Biochemist: The target is translation initiation factor IF-2 subunit beta from the DPANN group, possibly a single domain of it.

Target sequence: MVWNYTYDEMLERVYSQLPVSSKEEVRFELPQIKSVLSGNKTVVSNLPQLASTFRRSVEHLLKFMLRELATTGEQKGSEFVFVGKFRQEFLQDKINKYAKEFVLCHQCGKPDTNLLKEAATTFLICEACGARESLRTLK

Starting minibinder: SSKEQKELLAYIMKFEMFLKALRRRLIRMARMNPKLRKIFMRMIRKVIRHLRIVRRLKRMLQKMMKNGDDSPKMIQRIMRRLMRVMRNPV

Structure prediction before any mutation:
């Protein structure tokens, strides 16, 4: 039995059914962080939505961001307030870094992944290609 | 043969895995692209229908393997139905 279908071919069939004007927008899958400066602080309004898009816990994403920004913060309702003035571009670079390290499969580049903790080791498991790779644990 | 049944089961399980992953990704695409929600929901519904078919074929084959049933006609029916789904998965 010869099957020509791969996961990539299924995705291409999805893209082929979209309006031409929309194809590039759909392919750009990394989410955009929304932030504003408020005095000596930076308010992020969509951190839970970012975590949901990545299929990760808010806690894991937040721990990464606090380490990368070398700061502290608090939740105010649906918003997160970080101490320090961080431009949106800088925060976006950190979000993209998080995705590259903890979300995107290092073999196939797809975001269809999960984290699996076995003992002291964290693994990135790819549902699209089956790759399994150890990752550093956030401290 | 038992070897043919094992190979077919592996294909069915792999294809089921791909459909599950695709369904999750289409849901995310619909959330991120509200203007295209209707198109993505149509695709999601088709993937759900195809998942039901593929799971039924898997169960039929597993039952045949458990009972030692090696009917070539039933294996051919399973393969034909699976190939129909695979031609248009979305």
């Amino acid at each position: 039995m010869v099957w020509n279908y791969t996961y990539d071919e299924m995705l291409e069939r999805v893209y082929s059914q979209l309006p031409v004007s929309s194809k590039e927008e759909v392919r750009f899958e990394l989410p955009q962080i929304k932030s504003v400066l408020s005095g000596n602080k930076t308010v992020v309004s969509n951190l839970p939505q970012l975590a949901s898009t990545f299929r990760r816990s808010v806690e894991h994403l937040l721990k990464f961001m606090l380490r990368e920004l070398a700061t502290t913060g608090e939740q105010k309702g649906s918003e997160f307030v970080f101490v320090g003035k961080f431009r949106q571009e800088f925060l976006q670079d950190k979000i993209n870094k998080y995705a590259k390290e903890f979300v995107l499969c290092h073999q196939c580049g797809k975001p269809d992944t999960n984290l699996l903790k076995e003992a002291a080791t964290t693994f990135l498991i790819c549902e699209a290609c089956g790759a399994r790779e150890s990752l550093r644990t956030l401290k | 043969s038992s070897k043919e049944q094992k190979e077919l089961l592996a294909y069915i399980m792999k294809f089921e895995m791909f459909l599950k992953a695709l369904r999750r990704r289409l849901i995310r695409m619909a959330r991120m692209n509200p203007k295209l929600r209707k198109i993505f929901m149509r695709m999601i519904r088709k993937v759900i229908r195809h998942l039901r078919i593929v799971r039924r074929l898997k169960r039929m084959l597993q039952k045949m393997m458990k009972n030692g049933d090696d009917s070539p006609k039933m294996i051919q029916r399973i393969m034909r139905r699976l190939m129909r789904v695979m031609r248009n998965p979305v």

All structures and binding effects here are computed, and none is measured.

Do Arg28Asp, Leu82Glu and Met86Leu hurt the binder's predicted binding?

Structural biologist: Yes, badly, and no reliable complex emerges. In the starting design, Leu82 and Met86 on binder helix 3 cover target Trp3, while Arg28 on helix 1 sits near the like-charged target Arg55. Glutamate may be a poor partner for the tryptophan ring, though the mutations aren't tested separately.

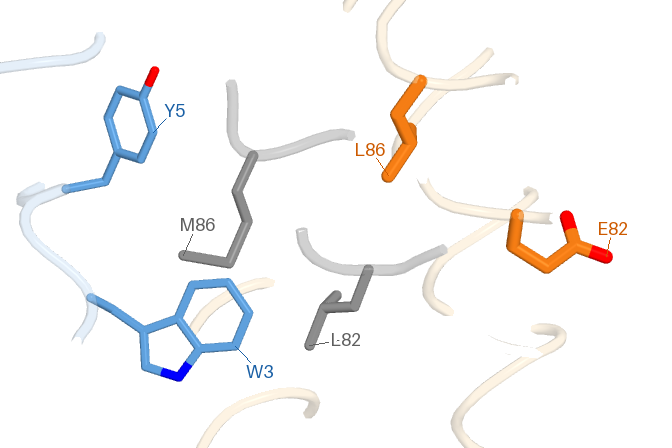
Met86Leu and Leu82Glu laid onto the starting pose near target Trp3 and Tyr5, with old side chains gray, new ones orange and target residues blue. Dashes in these pictures mark polar contacts in a single prediction; a bond that most other predictions lack is treated as absent in the text.

Biochemist: Would Leu8Val, Phe18Met and Arg25Tyr be a gain or a loss?

Structural biologist: A large predicted loss, with the docking uncertain. All lie on helix 1. Leu8 touches target Met1, Phe18 rests against target Thr6, Tyr7 and Met10, and Arg25 forms salt bridges with target Glu29 and Asp112. Losing both the ring and the charge probably removes two anchors.

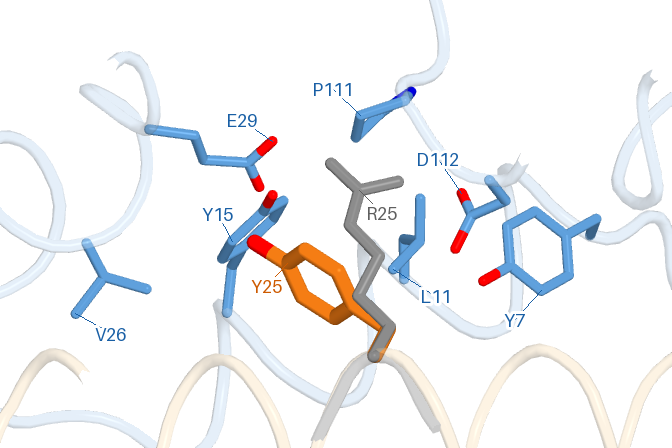
Arg25Tyr overlaid on the starting pose, near target Glu29 and Asp112.

Biochemist: Up, down or flat: what do Leu8Met, Met17Lys and Leu36Ile do to binding?

Structural biologist: Flat, by prediction, so we keep the starting design. Position 8 lets go of target Met1, and position 17 loses a faint contact with target Glu127. In the binder's loop, Leu36 lies against target Pro19 and Ser22, whereas isoleucine only grazes that area. These contacts seem to tolerate some loosening.

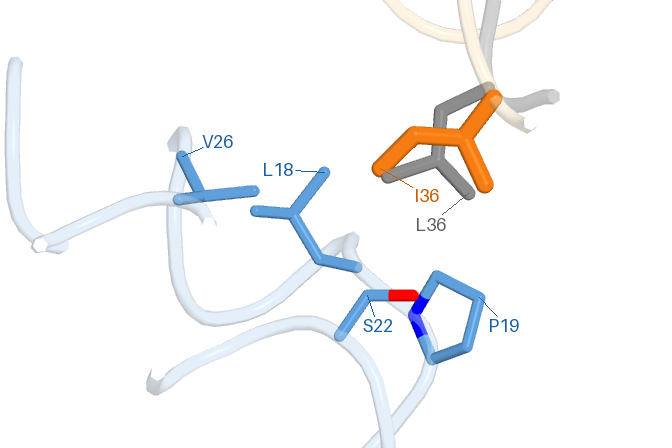
Leu36Ile beside target Leu18, Pro19, Ser22 and Val26.

Biochemist: Does the binder bind better with Ala21Gly, Met29Lys and Pro89Glu?

Structural biologist: No, it is predicted to be much worse, with no dependable pose. Ala21 touches target Tyr7, Met29 meets target Tyr15 and Val26, and Pro89 in the binder's tail contacts target Tyr5, Met10 and Arg13. Putting charges at two largely nonpolar contacts may be the cost.

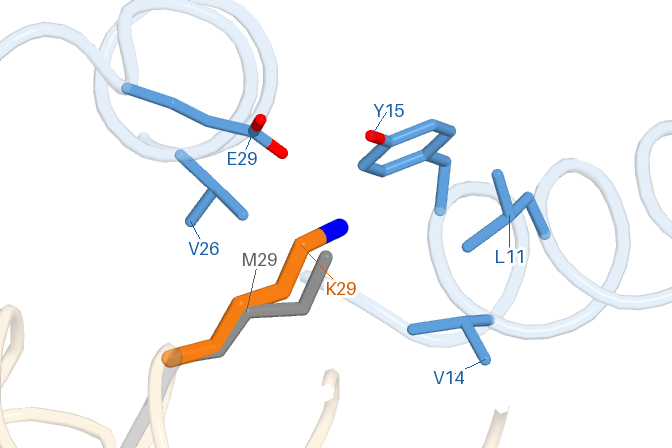
Met29Lys overlaid on the starting pose, near target Tyr15 and Val26.

Biochemist: Consider Ala21Glu, Leu36Arg and Ile39Val. Do they raise, lower or preserve binding?

Structural biologist: They lower predicted binding sharply, and the binder's placement becomes unclear. Leu36 and helix 2's Ile39 share target Pro19, so that nonpolar contact gets a charge and a shorter side chain. Glutamate might also crowd target Tyr7.

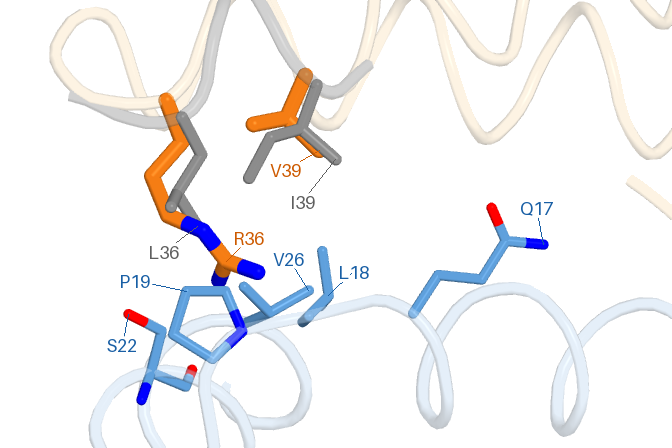
Leu36Arg and Ile39Val overlaid on the starting pose, around target Pro19.

Biochemist: Do Met17Ala, Met29Glu and Met43Asp hurt?

Structural biologist: Yes, severely in the prediction, which finds no convincing complex. Met17 is marginal, but Met43 on helix 2 lies against target Val14 and Gln17. Acids there and at position 29 would probably be costly to shield from water.

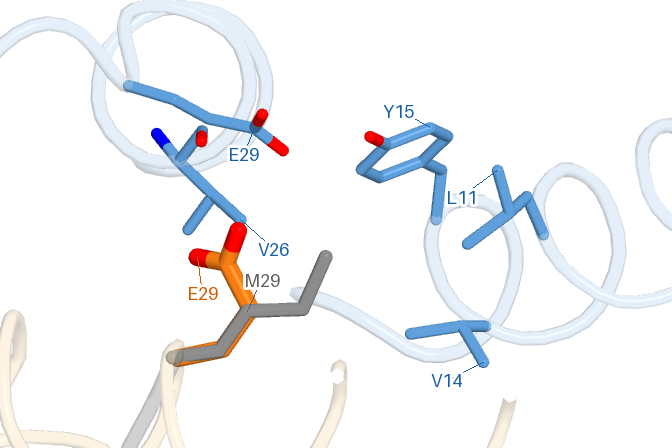
Met29Glu overlaid on the starting pose, near target Tyr15 and Val26.

Biochemist: Are Tyr11Met, Phe18Trp and Arg25Asn a gain or a loss?

Structural biologist: A predicted loss, without a trustworthy pose. Tyr11 on helix 1 leans on target Trp3 and hydrogen-bonds to the backbone of target Met1. Methionine lacks its ring and hydroxyl, asparagine cannot replace Arg25's salt bridges, and tryptophan may be oversized at 18.

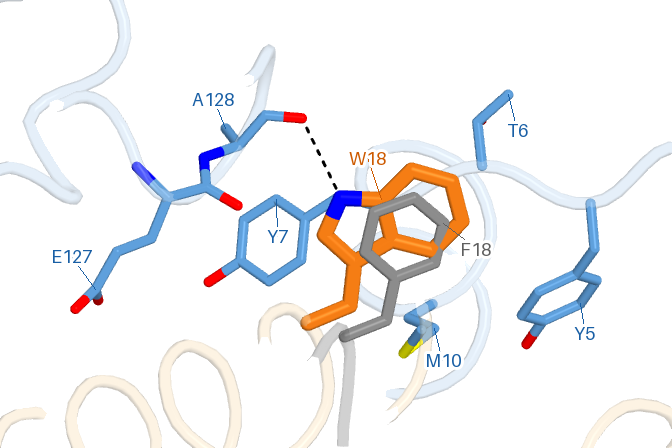
Phe18Trp near target Thr6, Tyr7 and Met10.

Biochemist: Up, down or flat for Arg25Trp, Arg28Asn and Met83Leu?

Structural biologist: Far down, as computed, with the binding mode unresolved. Met83 on helix 3 contacts target Trp3. Asparagine at 28 should ease repulsion from target Arg55, but giving up Arg25's charge may outweigh that.

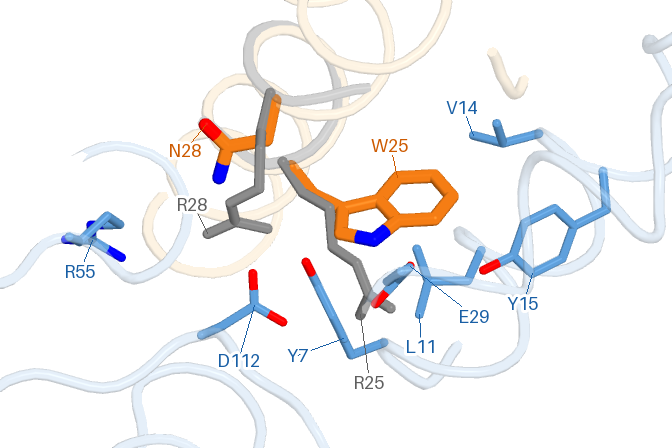
Arg25Trp and Arg28Asn overlaid on the starting pose, near target Glu29, Arg55 and Asp112.

Biochemist: Is binding better with Tyr11Phe, Arg28Asp and Met79Glu?

Structural biologist: Yes, predicted binding improves, and this mutant becomes the current lead. Asp28 turns the like-charge encounter with target Arg55 into a salt bridge. Phe11 loses the hydrogen bond but spreads over target Trp3, Asn4 and Tyr5, while position 79 shifts from target Met1 to Trp3. The charge reversal is a plausible contributor, although it doesn't rescue the first mutant.

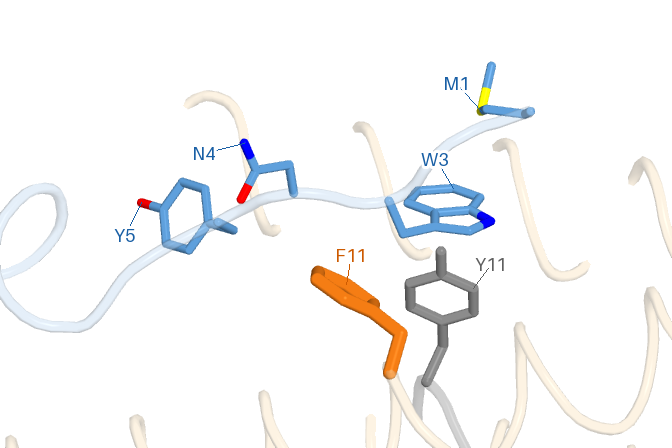
Tyr11Phe beside target Met1, Trp3, Asn4 and Tyr5.

Biochemist: Consider Phe18Val, Leu22His and Phe40Met in the current lead. What happens to binding?

Structural biologist: It is predicted to fall steeply, leaving no settled pose. In the starting complex, binder Leu22 meets target Tyr7, Met10 and Val14, and Phe40 meets target Leu18 and Val26. Removing two rings and adding a polar histidine likely disrupts this hydrophobic surface.

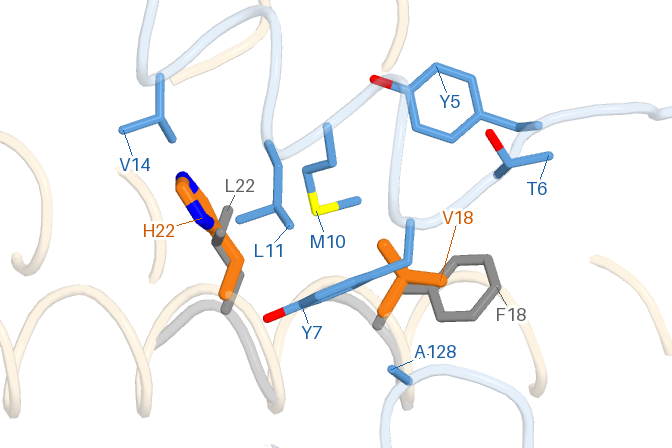
Phe18Val and Leu22His overlaid on the lead's pose, near target Tyr7, Met10 and Val14.

Biochemist: Do Leu22Met, Leu26Met and Met86Phe hurt?

Structural biologist: Yes, predicted binding collapses and the docking is doubtful. Both leucines face target Val14 in the starting complex, and Met86 lies against target Trp3 and Tyr5. Everything stays hydrophobic, so shape may be the problem.

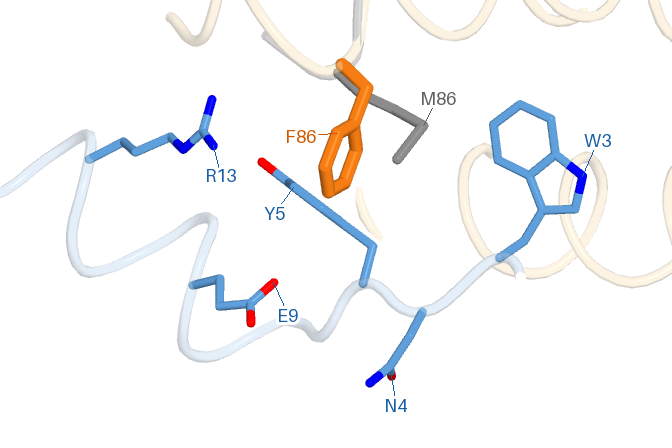
Met86Phe overlaid on the lead's pose, near target Trp3 and Tyr5.

Biochemist: Would Lys20Arg, Ala21Gly and Leu82Phe be a gain or a loss?

Structural biologist: A predicted gain, and all three carry forward. Lys20 has no stable partner, but arginine forms a salt bridge with target Glu127. Gly21 keeps a backbone hydrogen bond to target Tyr7 and adds one to Glu127, and binder Leu22 gains one to that tyrosine. Phe82 stays on target Trp3. Glycine may allow a closer approach, though it also appears in an earlier losing mutant, so context seems to matter.

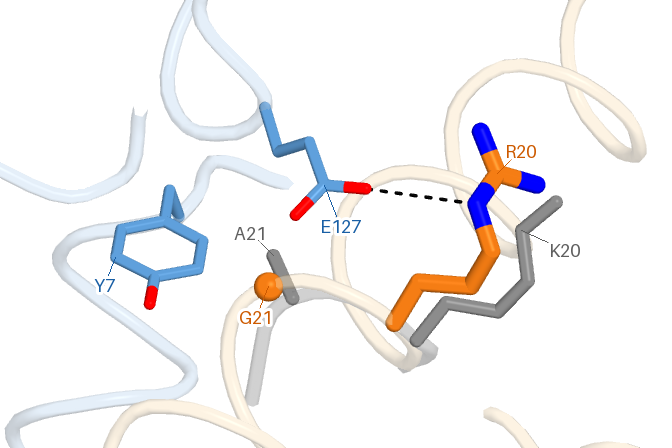
Ala21Gly and Lys20Arg beside target Tyr7 and Glu127.

Biochemist: Up, down or flat with Met17Arg, Arg31Lys and Pro89Phe?

Structural biologist: Well down in the prediction, with no secure placement. Met17 now contacts target Glu127 and Gly130, Arg31 just brushes target Ser52, and Pro89 sits on target Met10 and Arg13. Replacing compact, rigid proline could unsettle the tail, but the contacts don't single out a cause.

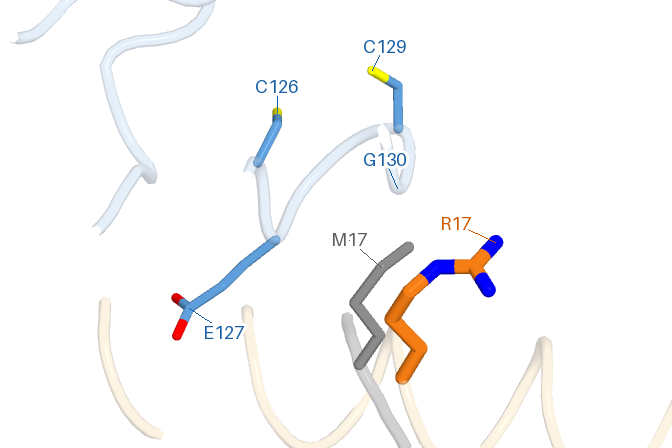
Met17Arg near target Glu127 and Gly130.

Biochemist: Does the current lead bind better with Phe11Lys, Phe15His and Gly21Tyr?

Structural biologist: No, far worse by prediction, and the pose is unreliable. Lysine removes the ring beside target Trp3, and histidine alters Phe15's contact with target Tyr5 and Met10. Tyrosine probably lacks room where Gly21's backbone meets target Tyr7 and Glu127.

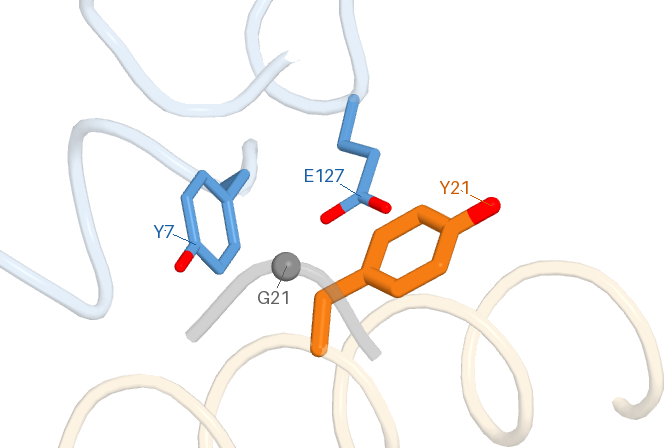
Gly21Tyr near target Tyr7 and Glu127.

Biochemist: Consider Leu8Phe, Phe11Thr and Met17His. Do they raise, lower or preserve binding?

Structural biologist: They lower it greatly, as modelled. Phe8 adds target Met1 to its Trp3 contact, and His17 hydrogen-bonds to the backbone of target Glu127. However, Thr11 keeps only target Trp3, losing Asn4 and Tyr5, and binder Leu22 and Glu79 each lose a contact. The new interactions apparently don't compensate.

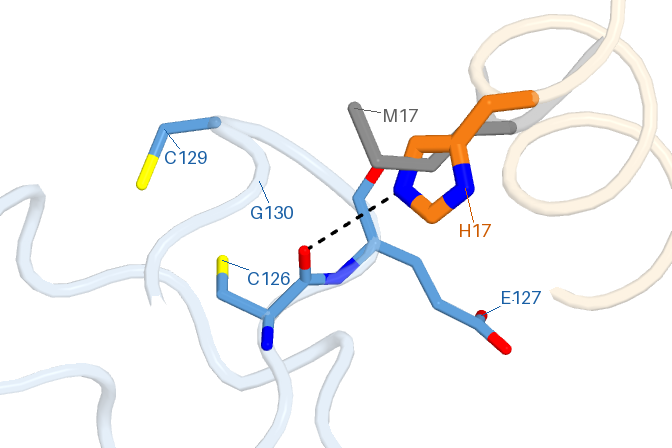
Met17His beside target Glu127 and Gly130.

Biochemist: Do Leu8Met, Arg25Asn and Met86Phe hurt?

Structural biologist: Yes, heavily, and no credible complex is predicted. Leu8Met is tolerated in an earlier mutant, so I suspect the others. Asparagine gives up Arg25's salt bridge with target Asp112, and phenylalanine may crowd target Trp3 and Tyr5.

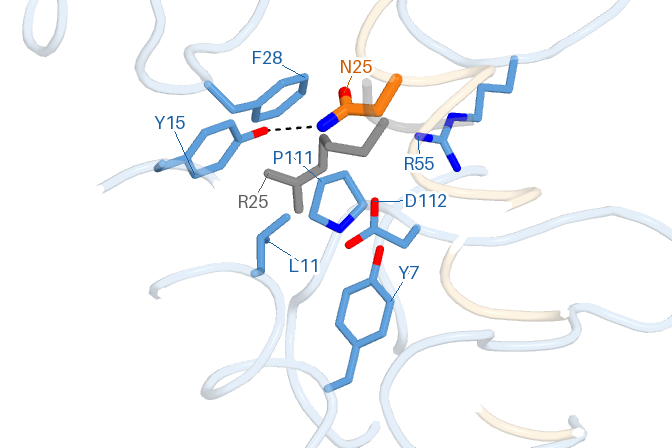
Arg25Asn near target Leu11, Pro111 and Asp112.

Biochemist: Are Phe15Gln, Arg24Gln and Met86Ser a gain or a loss?

Structural biologist: A predicted gain, making this the current lead. Ser86 keeps methionine's contacts with target Trp3 and Tyr5 and adds a hydrogen bond to Trp3. Position 15 moves from target Tyr5 and Met10 to Trp3, which binder Lys14 also reaches, while Phe11 trades target Asn4 and Tyr5 for Met1. Gln24 gives up arginine's bonds to target Asn114 and Glu127 and rests against Arg55. A better fit around the tryptophan may explain the improvement, but no mutation is isolated.

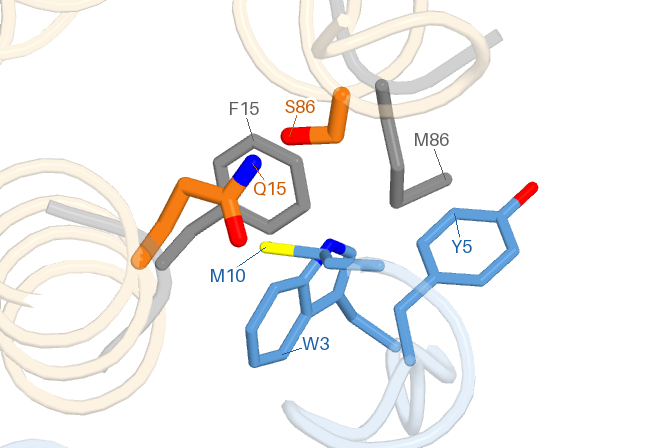
Met86Ser and Phe15Gln near target Trp3, Tyr5 and Met10.

Biochemist: Up, down or flat for Arg25Tyr, Met43Leu and Val90Thr?

Structural biologist: Steeply down, the prediction says, with the docking undetermined. Tyrosine cannot form a salt bridge with target Asp112. Binder Met43 and Val90 both touch target Val14 and Gln17, so changing their shape and polarity may add to the damage.

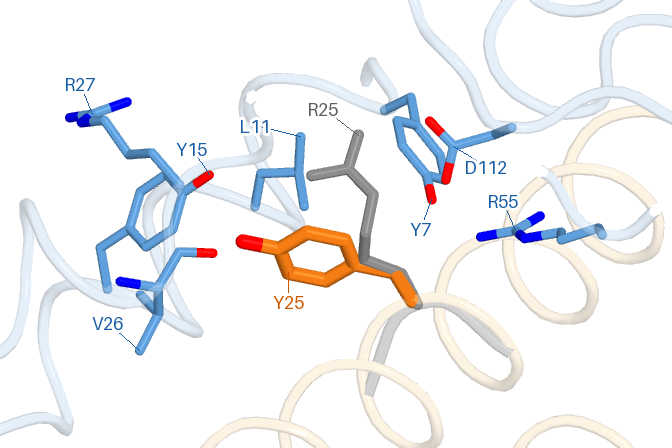
Arg25Tyr overlaid on the lead's pose, near target Leu11 and Asp112.

Biochemist: Is binding better with Phe18Leu, Arg25Lys and Leu36Asn?

Structural biologist: No, it is predicted to be much weaker, with no firm pose. Phe18 now spans target Trp3, Thr6, Tyr7, Met10 and Ala128, probably too much for leucine to cover. Lysine keeps the charge at 25 but lacks arginine's broad, flat end, and asparagine puts a polar group against target Pro19.

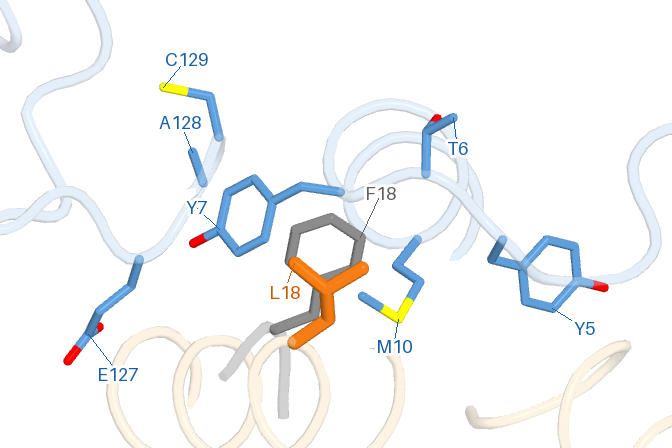
Phe18Leu near target Thr6, Tyr7, Met10 and Ala128.

Biochemist: Which design is best overall?

Structural biologist: The current lead, carrying Tyr11Phe, Phe15Gln, Lys20Arg, Ala21Gly, Arg24Gln, Arg28Asp, Met79Glu, Leu82Phe and Met86Ser. Its predicted binding is far better than the start's, and its interface is modelled with confidence.

Final sequence: SSKEQKELLAFIMKQEMFLRGLRQRLIDMARMNPKLRKIFMRMIRKVIRHLRIVRRLKRMLQKMMKNGDDSPKMIQRIERRFMRVSRNPV

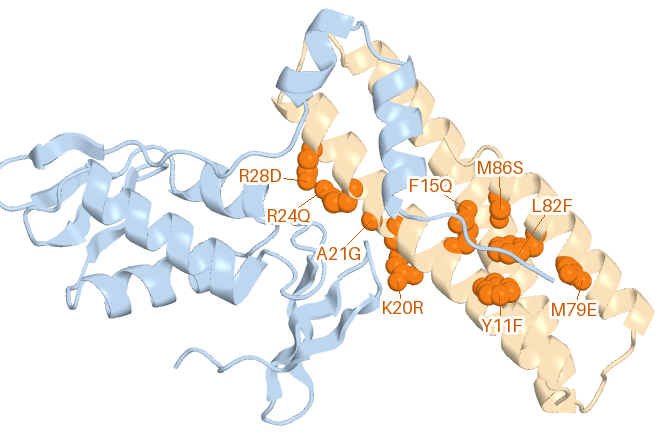
The final complex, with the target pale blue, the binder pale orange and side chains that differ from the start as orange spheres.

Biochemist: What does this target want from a binder?

Structural biologist: The predictions favor surrounding target Trp3 with binder Phe11, Phe82 and Met83, alongside polar Gln15 and a small hydrogen-bonding Ser86. They favor Phe18 over target Tyr7 and Met10, with tiny Gly21 nearby. Nonpolar binder residues at 22, 26, 36, 40, 43, 89 and 90 cover the target's stretch from Met10 to Val26. Charges pair up: binder Arg20 with target Glu127, Arg25 with target Asp112, and Asp28 with target Arg55.

They disfavor replacing binder Phe18 or Arg25, since every mutant doing so loses. They also argue against bulk at 21 or 86, losing the ring at 11, and charges at 29, 36 or 43. Because the mutations always come in threes, each of these preferences is an inference.